# Redesigning an antibody Fv against a helix-turn-helix protein

The target was a Cro/C1-type HTH DNA-binding domain-containing protein from Filimonas lacunae. All structures and outcomes here were computed from modelled interfaces, not measured.

Target sequence: MPRNSTYVKEGILTGKIKTWEQIFDLYSISWIALDSGFRNATLRKKSRDTADFNAKETLKLAALFGLTYGQLHKFNLKCTGNKEYFK

Starting design: VH: QVQLQQPGAELVKPGASVRLSCKASGYTDEEDIDYWVRQRPGQGLQSIGGILIIDGVKNFNERFKTKATLTVDKSSSIAYLQLNSLTSEDSAVYYCTRTDEDDLDFLFDYWGQGTLVTVSA VL: DIQMTQTTSSLSASLGDRVTISCRASQDILYFVNWYQQKPDGTVKLLIYYTSRLQSGVSSRFSGSGSGTDYSLTIKNLEQEDIATYFCQQGLLTPWTFGGGTKLEIK

Predicted starting complex, target first:
Amino acid sequence: MPRNSTYVKEGILTGKIKTWEQIFDLYSISWIALDSGFRNATLRKKSRDTADFNAKETLKLAALFGLTYGQLHKFNLKCTGNKEYFK
Amino acid sequence: QVQLQQPGAELVKPGASVRLSCKASGYTDEEDIDYWVRQRPGQGLQSIGGILIIDGVKNFNERFKTKATLTVDKSSSIAYLQLNSLTSEDSAVYYCTRTDEDDLDFLFDYWGQGTLVTVSA
Amino acid sequence: DIQMTQTTSSLSASLGDRVTISCRASQDILYFVNWYQQKPDGTVKLLIYYTSRLQSGVSSRFSGSGSGTDYSLTIKNLEQEDIATYFCQQGLLTPWTFGGGTKLEIK
């Protein structure tokens, strides 16, 4: 199972990663759960409805991926909850 | 509520290995993380590492990468910490812990009583 | 690994006093700091989480504060049962690490 936070960071910053499914391809849900303290089920659910990530959760995941809060928050807004914000 | 049961003491010789058990009972969840902390005499708490029960993915504090191995037996609800190549520096109390769910603060809310490991010639 | 430092290893105070225990992280830990009490018998209890949130069942005599790399636990109106060792712990990145502890004694 992959655990590649550097590739996640780079993919998000360059726009090559656009979904949480692409994140999980590089950094498996179980590794993220272990490293972040999320339950697998909670992480699955919120990854499909990224507006549900709260500020504290976003801070934790941003730190895990080596991103700023704003960078990950912007990514989450662009994901599933984003379609209406960004055309 | 979860209760964590650990044996009270283990006496081992330098260079040997020991396997410490932690039995979880009460409310348990296979998405739980079993996490281990040690305390050497007169010193603070050291994080060893954790294992995700559902898939067996595990991580370790850098100091323990070669010293420690984590496994779980789901059928018996027992997690295991194995310590290798023991020296007197490894004499400590070893606690297993669980966090309270839904809080990303990594709170160690549930603690076993600890196992006193004594490494002596 | 993120290192947590408690420079005061022991501290002596009188009943009724107010004491503050300090903790410093090796990098910004974004308020992900928890505080634990370890009684002389070895039992460990969570007091404060996420810098300043009081755990259920814990006396309001305990409070926490801080930001960035610098955090503190304050105990007011010291009581005999407060004789313990107090640890900070960062919860931002694995491995989750503890400070070295501050032993509190009552004169």
């Amino acid at each position: 199972m992959p655990r590649n936070s550097t590739y996640v960071k780079e993919g998000i910053l360059t726009g090559k990663i656009k979904t949480w499914e692409q994140i999980f391809d590089l950094y498996s849900i179980s590794w993220i759960a272990l490293d972040s303290g999320f339950r697998n089920a909670t992480l699955r659910k919120k990854s499909r409805d990224t507006a549900d990530f709260n500020a504290k959760e976003t801070l934790k995941l941003a730190a895990l991926f080596g991103l700023t809060y704003g960078q990950l928050h912007k990514f989450n807004l662009k994901c599933t909850g984003n379609k209406e914000y960004f055309k | 509520q979860v209760q964590l049961q650990q044996p009270g003491a283990e006496l081992v010789k330098p260079g040997a290995s020991v396997r410490l058990s932690c039995k979880a009972s009460g409310y348990t969840d296979e998405e739980d993380i079993d996490y281990w902390v040690r305390q050497r005499p007169g010193q603070g708490l050291q994080s060893i590492g954790g294992i995700l029960i559902i898939d067996g993915v595990k991580n370790f504090n850098e100091r323990f990468k070669t010293k420690a191995t984590l496994t779980v037996d789901k059928s018996s609800s027992i997690a295991y910490l194995q310590l290798n190549s023991l020296t007197s520096e490894d004499s400590a109390v070893y606690y297993c812990t669980r966090t309270d769910e839904d809080d990303l603060d990594f709170l160690f809310d549930y603690w076993g009583q600890g196992t006193l490991v004594t490494v002596s010639a | 690994d993120i290192q947590m430092t408690q420079t005061t290893s022991s501290l002596s105070a009188s009943l009724g006093d107010r004491v503050t225990i300090s903790c410093r992280a090796s990098q910004d830990i974004l308020y992900f700091v928890n505080w634990y009490q370890q009684k002389p018998d070895g039992t460990v209890k969570l007091l404060i989480y996420y810098t300043s949130r009081l755990q259920s069942g814990v006396s309001s005599r305990f409070s926490g504060s801080g930001s960035g790399t610098d955090y503190s636990l304050t105990i007011k109106n010291l009581e005999q049962e407060d004789i313990a060792t107090y640890f900070c712990q960062q919860g931002l990145l694995t491995p989750w690490t503890f400070g070295g502890g501050t032993k509190l004694e009552i004169k």

Numbering runs sequentially along each chain, not by an antibody scheme. In the starting model, CDR-H1 met target Arg39, Asn40 and Ala41, while CDR-H2 covered the helix bearing Ser30, Trp31 and Leu34. CDR-H3 and the light chain gathered around target Lys56 and Lys60. Each candidate was made from the parent, the best design so far, and compared with it.

## Candidate 1

Heavy-chain Asp55 to Phe was paired with heavy-chain Asp103 to Trp. Asp55 had touched target Met1 and hydrogen-bonded to Ser30, while Asp103 had grazed Lys56.

If these changes were made, binding would probably be severely compromised. No reliable complex emerged. Losing a hydrogen bond and adding two bulky rings may both have mattered.

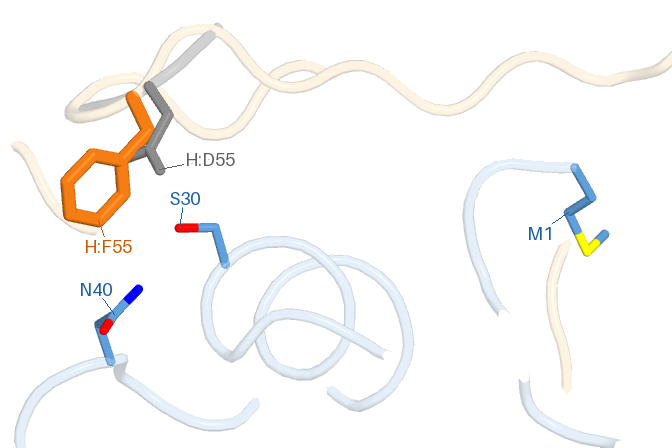
Heavy-chain Asp55 to Phe near target Met1, Ser30 and Asn40, with the old side chain gray, the new one orange and target residues blue. The close-ups each come from a single predicted structure, whose polar contacts are dashed; the text follows the consensus of the predictions, so the two can differ.

## Candidate 2

Heavy-chain Asp55, Leu104 and Asp105 each went to Tyr. Asp55 had bonded to target Ser30, Leu104 had lain against Gly37, Phe38 and Glu57, and Asp105 had formed a salt bridge with Lys56.

The variant was predicted to bind far less strongly than the parent. Its placement was uncertain, but three added rings may have crowded the interface.

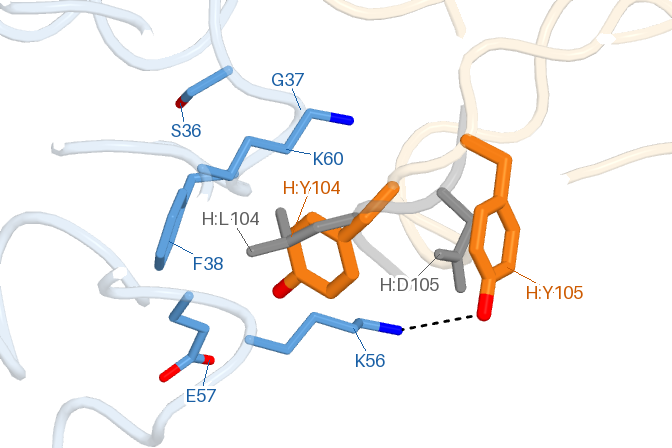
Heavy-chain Leu104 to Tyr and Asp105 to Tyr near target Gly37, Phe38, Lys56, Glu57 and Lys60.

## Candidate 3

Heavy-chain Val57 to Asp came with heavy-chain Leu104 to Tyr. Val57 had rested on target Ser30, Trp31 and Leu34, and Leu104 on Gly37, Phe38 and Glu57.

The pair rendered the modelled binder much less sticky, with no dependable binding geometry. A carboxylate probably suited the greasy Trp31 and Leu34 patch poorly, though Tyr104 was again a suspect.

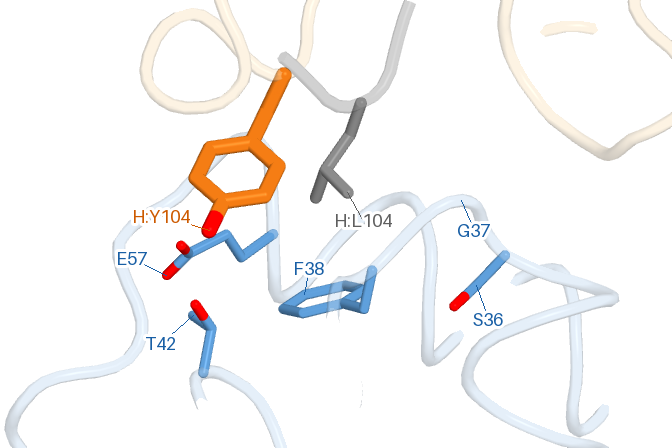
Heavy-chain Leu104 to Tyr near target Gly37, Phe38 and Glu57.

## Candidate 4

The changes were heavy-chain Val57 to Leu and Asp105 to Leu, plus light-chain Trp96 to Tyr. Val57 had covered the target's Trp31 patch, Asp105 had paired with Lys56, and Trp96 had only brushed Leu34.

Predicted affinity increased, and this became the parent. Leu57 kept the patch and also reached target Met1. Leu105 traded the salt bridge for packing against Lys56, whose long stem is nonpolar. Tyr96 hydrogen-bonded to the Asp35 backbone and leaned on Lys60. Any of the three could have contributed.

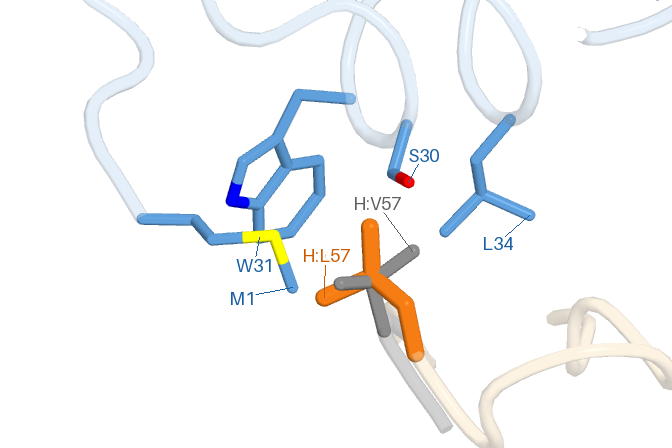
Heavy-chain Val57 to Leu near target Met1, Ser30, Trp31 and Leu34.

## Candidate 5

Heavy-chain Gly50 to Ala accompanied heavy-chain Leu57 to Phe. Gly50 had skirted target Leu34, while Leu57 had contacted Met1, Ser30, Trp31 and Leu34.

The computed verdict was a large loss. Ala50 added no real contact, and Phe57 lost Leu34. A flat ring may have fitted this helix less well than a branched chain.

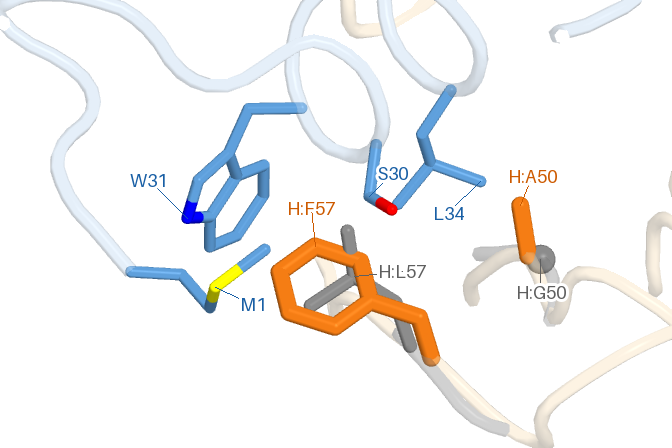
Heavy-chain Leu57 to Phe and Gly50 to Ala near target Met1, Ser30, Trp31 and Leu34.

## Candidate 6

Heavy-chain Ile51 to Tyr joined heavy-chain Leu57 to Gln. Ile51 had been marginal to target Leu34, and Leu57 had spanned the patch from Met1 to Leu34.

The variant was predicted to be strongly affinity-lowering. Gln57 hydrogen-bonded to target Trp31 but lost Met1, and Tyr51 stayed peripheral. Light-chain Phe32 also lost target Leu59. The new bond perhaps could not repay the lost hydrophobic cover.

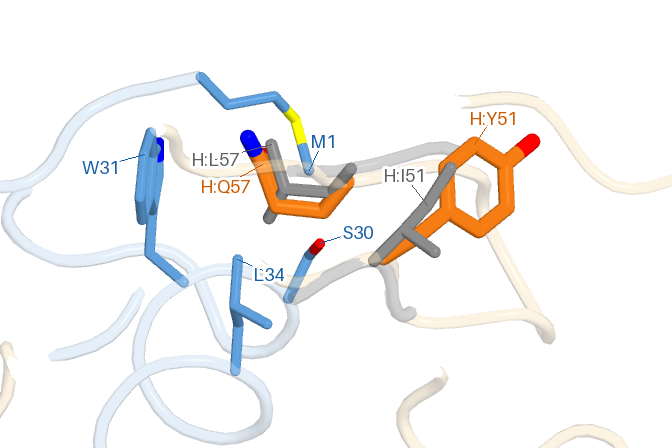
Heavy-chain Leu57 to Gln and Ile51 to Tyr near target Met1, Ser30, Trp31 and Leu34.

## Candidate 7

The changes were heavy-chain Asp32 to Glu and Asp102 to His, with light-chain Leu92 to Asp. Asp32 had salt-bridged target Arg39, Asp102 had lacked a steady partner, and Leu92 had touched Ala63.

With these changes, binding would probably be greatly weakened. The complex could not be modelled reliably. A shifted salt bridge or a charge beside nonpolar Ala63 might have been responsible.

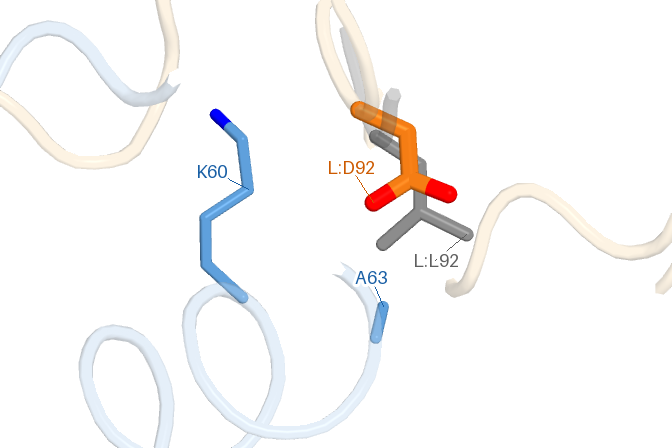
Light-chain Leu92 to Asp near target Lys60 and Ala63, with the variant laid onto the parent's pose.

## Candidate 8

Heavy-chain Leu104 to Asp was combined with light-chain Gly91 to Asn. Leu104 had contacted target Phe38, Glu57 and Lys60, and both residues had hydrogen-bonded to Lys60 through their backbones.

The variant was predicted to bind more strongly and replaced the parent. Asp104 formed a salt bridge with target Lys56, plausibly restoring the charge pairing given up at position 105. Asn91 kept its backbone bond. Heavy-chain Asn59 gained a hydrogen bond to target Asp35 while leaving Trp31.

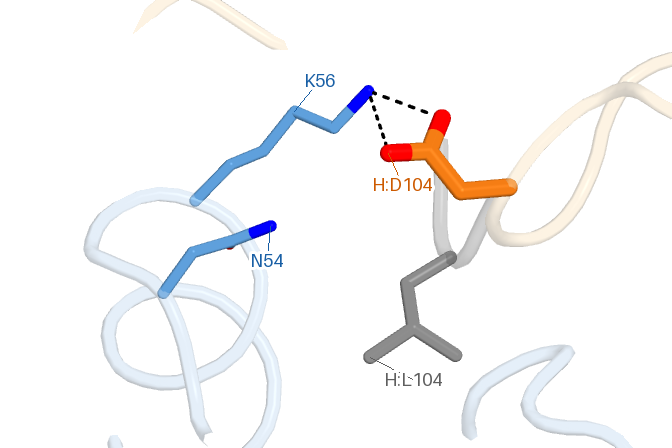
Heavy-chain Leu104 to Asp near target Asn54 and Lys56, with the old binder laid onto the new pose.

## Candidate 9

Heavy-chain Ile33 to Thr came with light-chain Leu93 to Ala and Thr94 to Gln. Ile33 had pressed on target Leu34, Leu93 had touched Ala63, and Thr94 had grazed Asp35.

The changes left the modelled binder far less sticky. Thr33 scarcely reached Leu34 and Ala93 lost Ala63, although Gln94 bonded to the Leu34 backbone. Thinning two hydrophobic contacts at once may have been too costly.

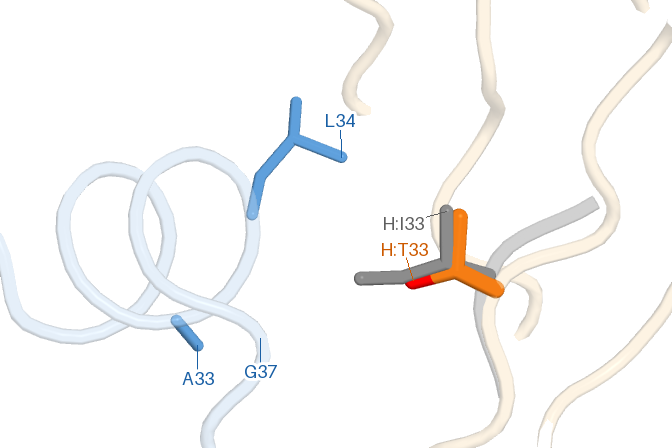
Heavy-chain Ile33 to Thr near target Ala33, Leu34 and Gly37.

## Candidate 10

The changes were heavy-chain Ile53 to Pro and Glu101 to Pro, plus light-chain Leu30 to Ser. Ile53 had no steady contact, Glu101 had brushed target Arg39, and Leu30 had brushed Leu59.

Predicted affinity fell steeply. Pro101 gained a backbone hydrogen bond to Arg39, while heavy-chain Glu31 lost its bond to the target Asn40 backbone. These small shifts did not explain so large a drop.

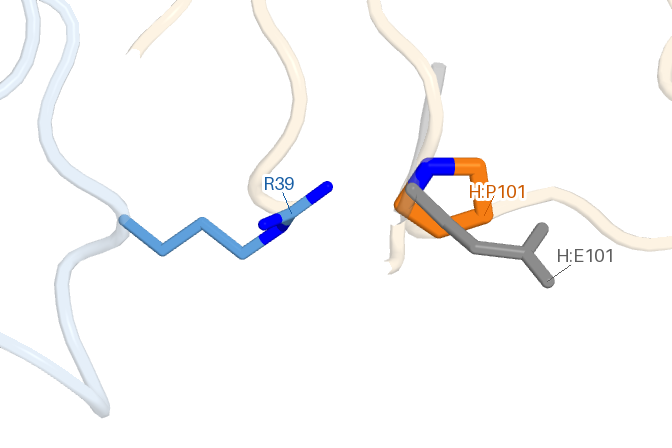
Heavy-chain Glu101 to Pro near target Arg39.

## Candidate 11

Heavy-chain Gly50 to Trp and Leu105 to Ser joined light-chain Phe32 to Asn. Gly50 had bordered target Leu34. Leu105 and Phe32 had both lain against Lys56 and Lys60, also touching Phe38 and Leu59, respectively.

The computed verdict was a heavy loss, without a trustworthy pose. The small polar replacements probably uncovered the lysine stems, and Trp50 may have lacked room.

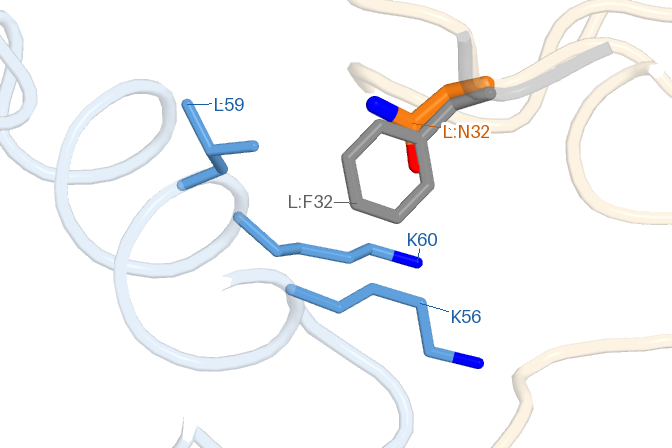
Light-chain Phe32 to Asn near target Lys56, Leu59 and Lys60, with the variant laid onto the parent's pose.

## Candidate 12

Heavy-chain Asp100 to Ala was paired with light-chain Leu93 to Arg. Asp100 had just reached target Arg39, and Leu93 had rested on Ala63.

The pair was predicted to be sharply affinity-lowering. Ala100 made a backbone hydrogen bond to Arg39, but Arg93 found no steady partner. Lost packing, or a more positive binder facing basic target residues, could have been the cause.

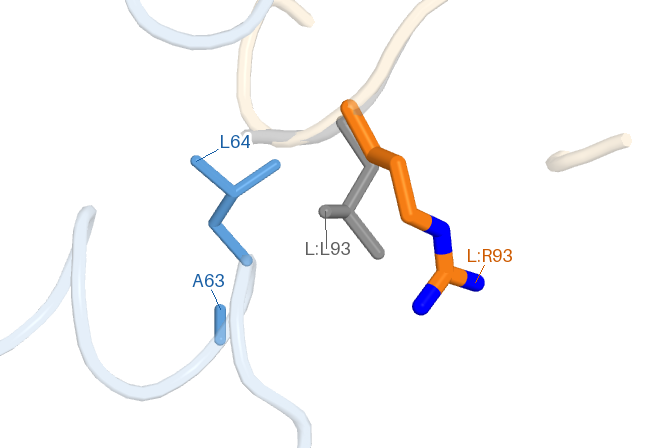
Light-chain Leu93 to Arg near target Ala63 and Leu64.

## Candidate 13

Heavy-chain Glu101 to Gln accompanied light-chain Tyr50 to Val and Leu93 to Gln. The old residues had, respectively, grazed target Arg39, leaned on Lys56 and touched Ala63.

If these changes were made, binding would probably be compromised. Gln101 bonded to Arg39 through its backbone, Val50 still touched Lys56, and heavy-chain Glu31 gained a salt bridge to target Arg44. However, Gln93 lost Ala63 and heavy-chain Asp104 lost its Lys56 salt bridge, which may have outweighed the gains.

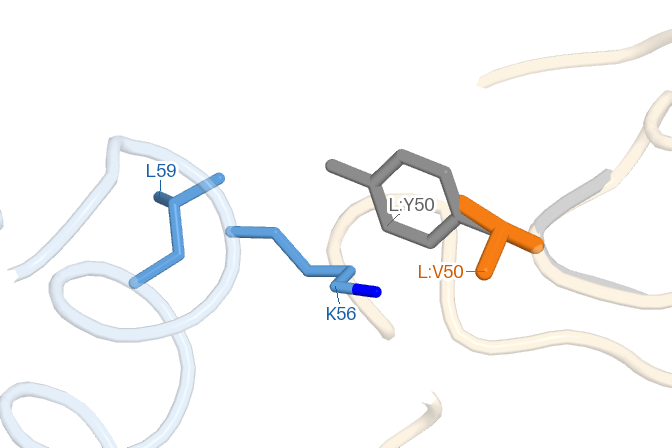
Light-chain Tyr50 to Val near target Lys56 and Leu59.

## Candidate 14

The heavy-chain changes were Ile33 to Thr, Glu101 to Pro and Phe106 to Gly. Ile33 had contacted target Leu34, Glu101 had brushed Arg39, and Phe106 had covered Gly37.

The variant was predicted to bind more strongly and became the parent. All three new residues made only glancing contact, but heavy-chain Leu105 gained backbone hydrogen bonds to target Gly37 and Lys60. Removing the ring may have let CDR-H3 settle closer. Thr33 and Pro101 had each appeared in a much poorer candidate, so their effects evidently depended on the accompanying changes.

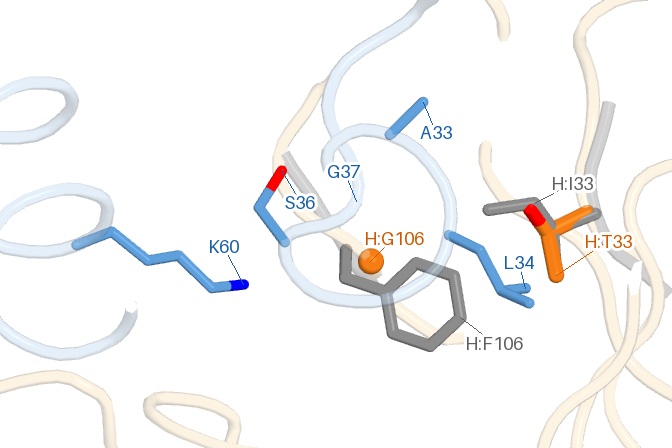
Heavy-chain Phe106 to Gly and Ile33 to Thr near target Leu34, Ser36, Gly37 and Lys60.

## Candidate 15

Heavy-chain Glu31 to Asp came with light-chain Leu93 to Trp. Glu31 had hydrogen-bonded to the backbones of target Asn40 and Ala41, and Leu93 had touched Ala63.

The modelled binder became less sticky. The shorter Asp31 kept only the Ala41 bond. Trp93 held Ala63, but light-chain Leu92 lost it, and the bonds from heavy-chain Asn59 to target Asp35 and light-chain Tyr96 to Lys60 disappeared. New bonds to Arg39 and Ser36 apparently did not compensate.

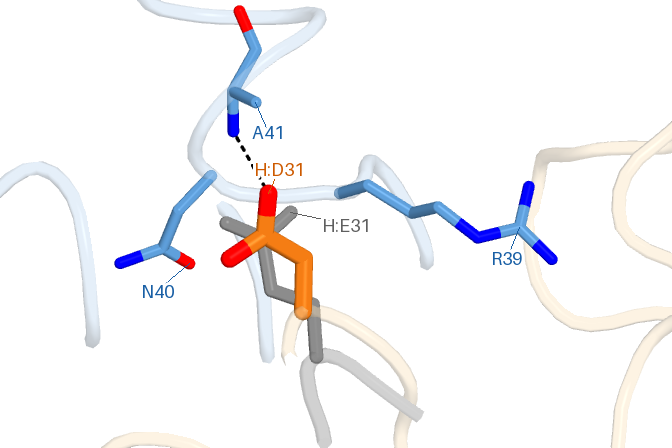
Heavy-chain Glu31 to Asp near target Arg39, Asn40 and Ala41.

## What this target wants from a binder

Candidate 14 was best overall, with a confidently modelled interface and far better predicted binding than the start. It carried the changes from candidates 4, 8 and 14.

Final design: VH: QVQLQQPGAELVKPGASVRLSCKASGYTDEEDTDYWVRQRPGQGLQSIGGILIIDGLKNFNERFKTKATLTVDKSSSIAYLQLNSLTSEDSAVYYCTRTDPDDDLGLFDYWGQGTLVTVSA VL: DIQMTQTTSSLSASLGDRVTISCRASQDILYFVNWYQQKPDGTVKLLIYYTSRLQSGVSSRFSGSGSGTDYSLTIKNLEQEDIATYFCQQNLLTPYTFGGGTKLEIK

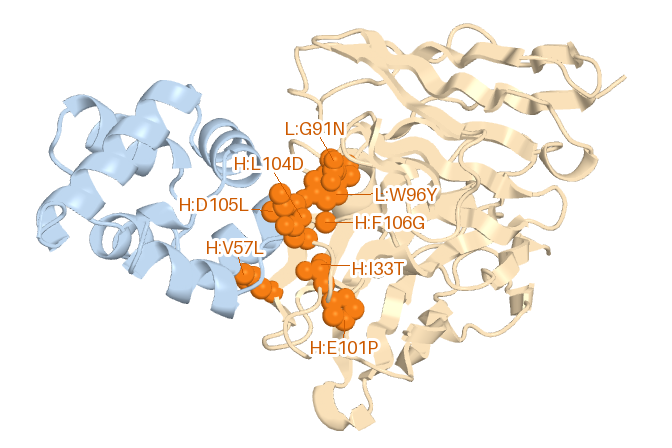
The whole final complex, with the target pale blue, the binder pale orange and side chains that differ from the start as orange spheres.

The predictions favored acidic partners for the target's basic residues: heavy-chain Asp29 and Asp32 for Arg39, and Asp104 for Lys56. Heavy-chain Glu31 had the reach to bond with both the Asn40 and Ala41 backbones.

They also favored aliphatic cover, with heavy-chain Leu57 on target Met1, Trp31 and Leu34, and light-chain Leu92 and Leu93 on Ala63. Heavy-chain Leu105 and light-chain Phe32 covered Lys56 and Lys60. Polar side chains completed the interface, with heavy-chain Asp55 bonding to target Ser30, Asn59 to Asp35, and light-chain Tyr96 to Lys60. Heavy-chain Gly106 seemed to leave room for backbone pairing with target Gly37.

The predictions disfavored added aromatic bulk in CDR-H2 and CDR-H3, polar or charged residues at heavy-chain 57, and every replacement tried at light-chain 93. Because changes always came in groups, these preferences remained inferences.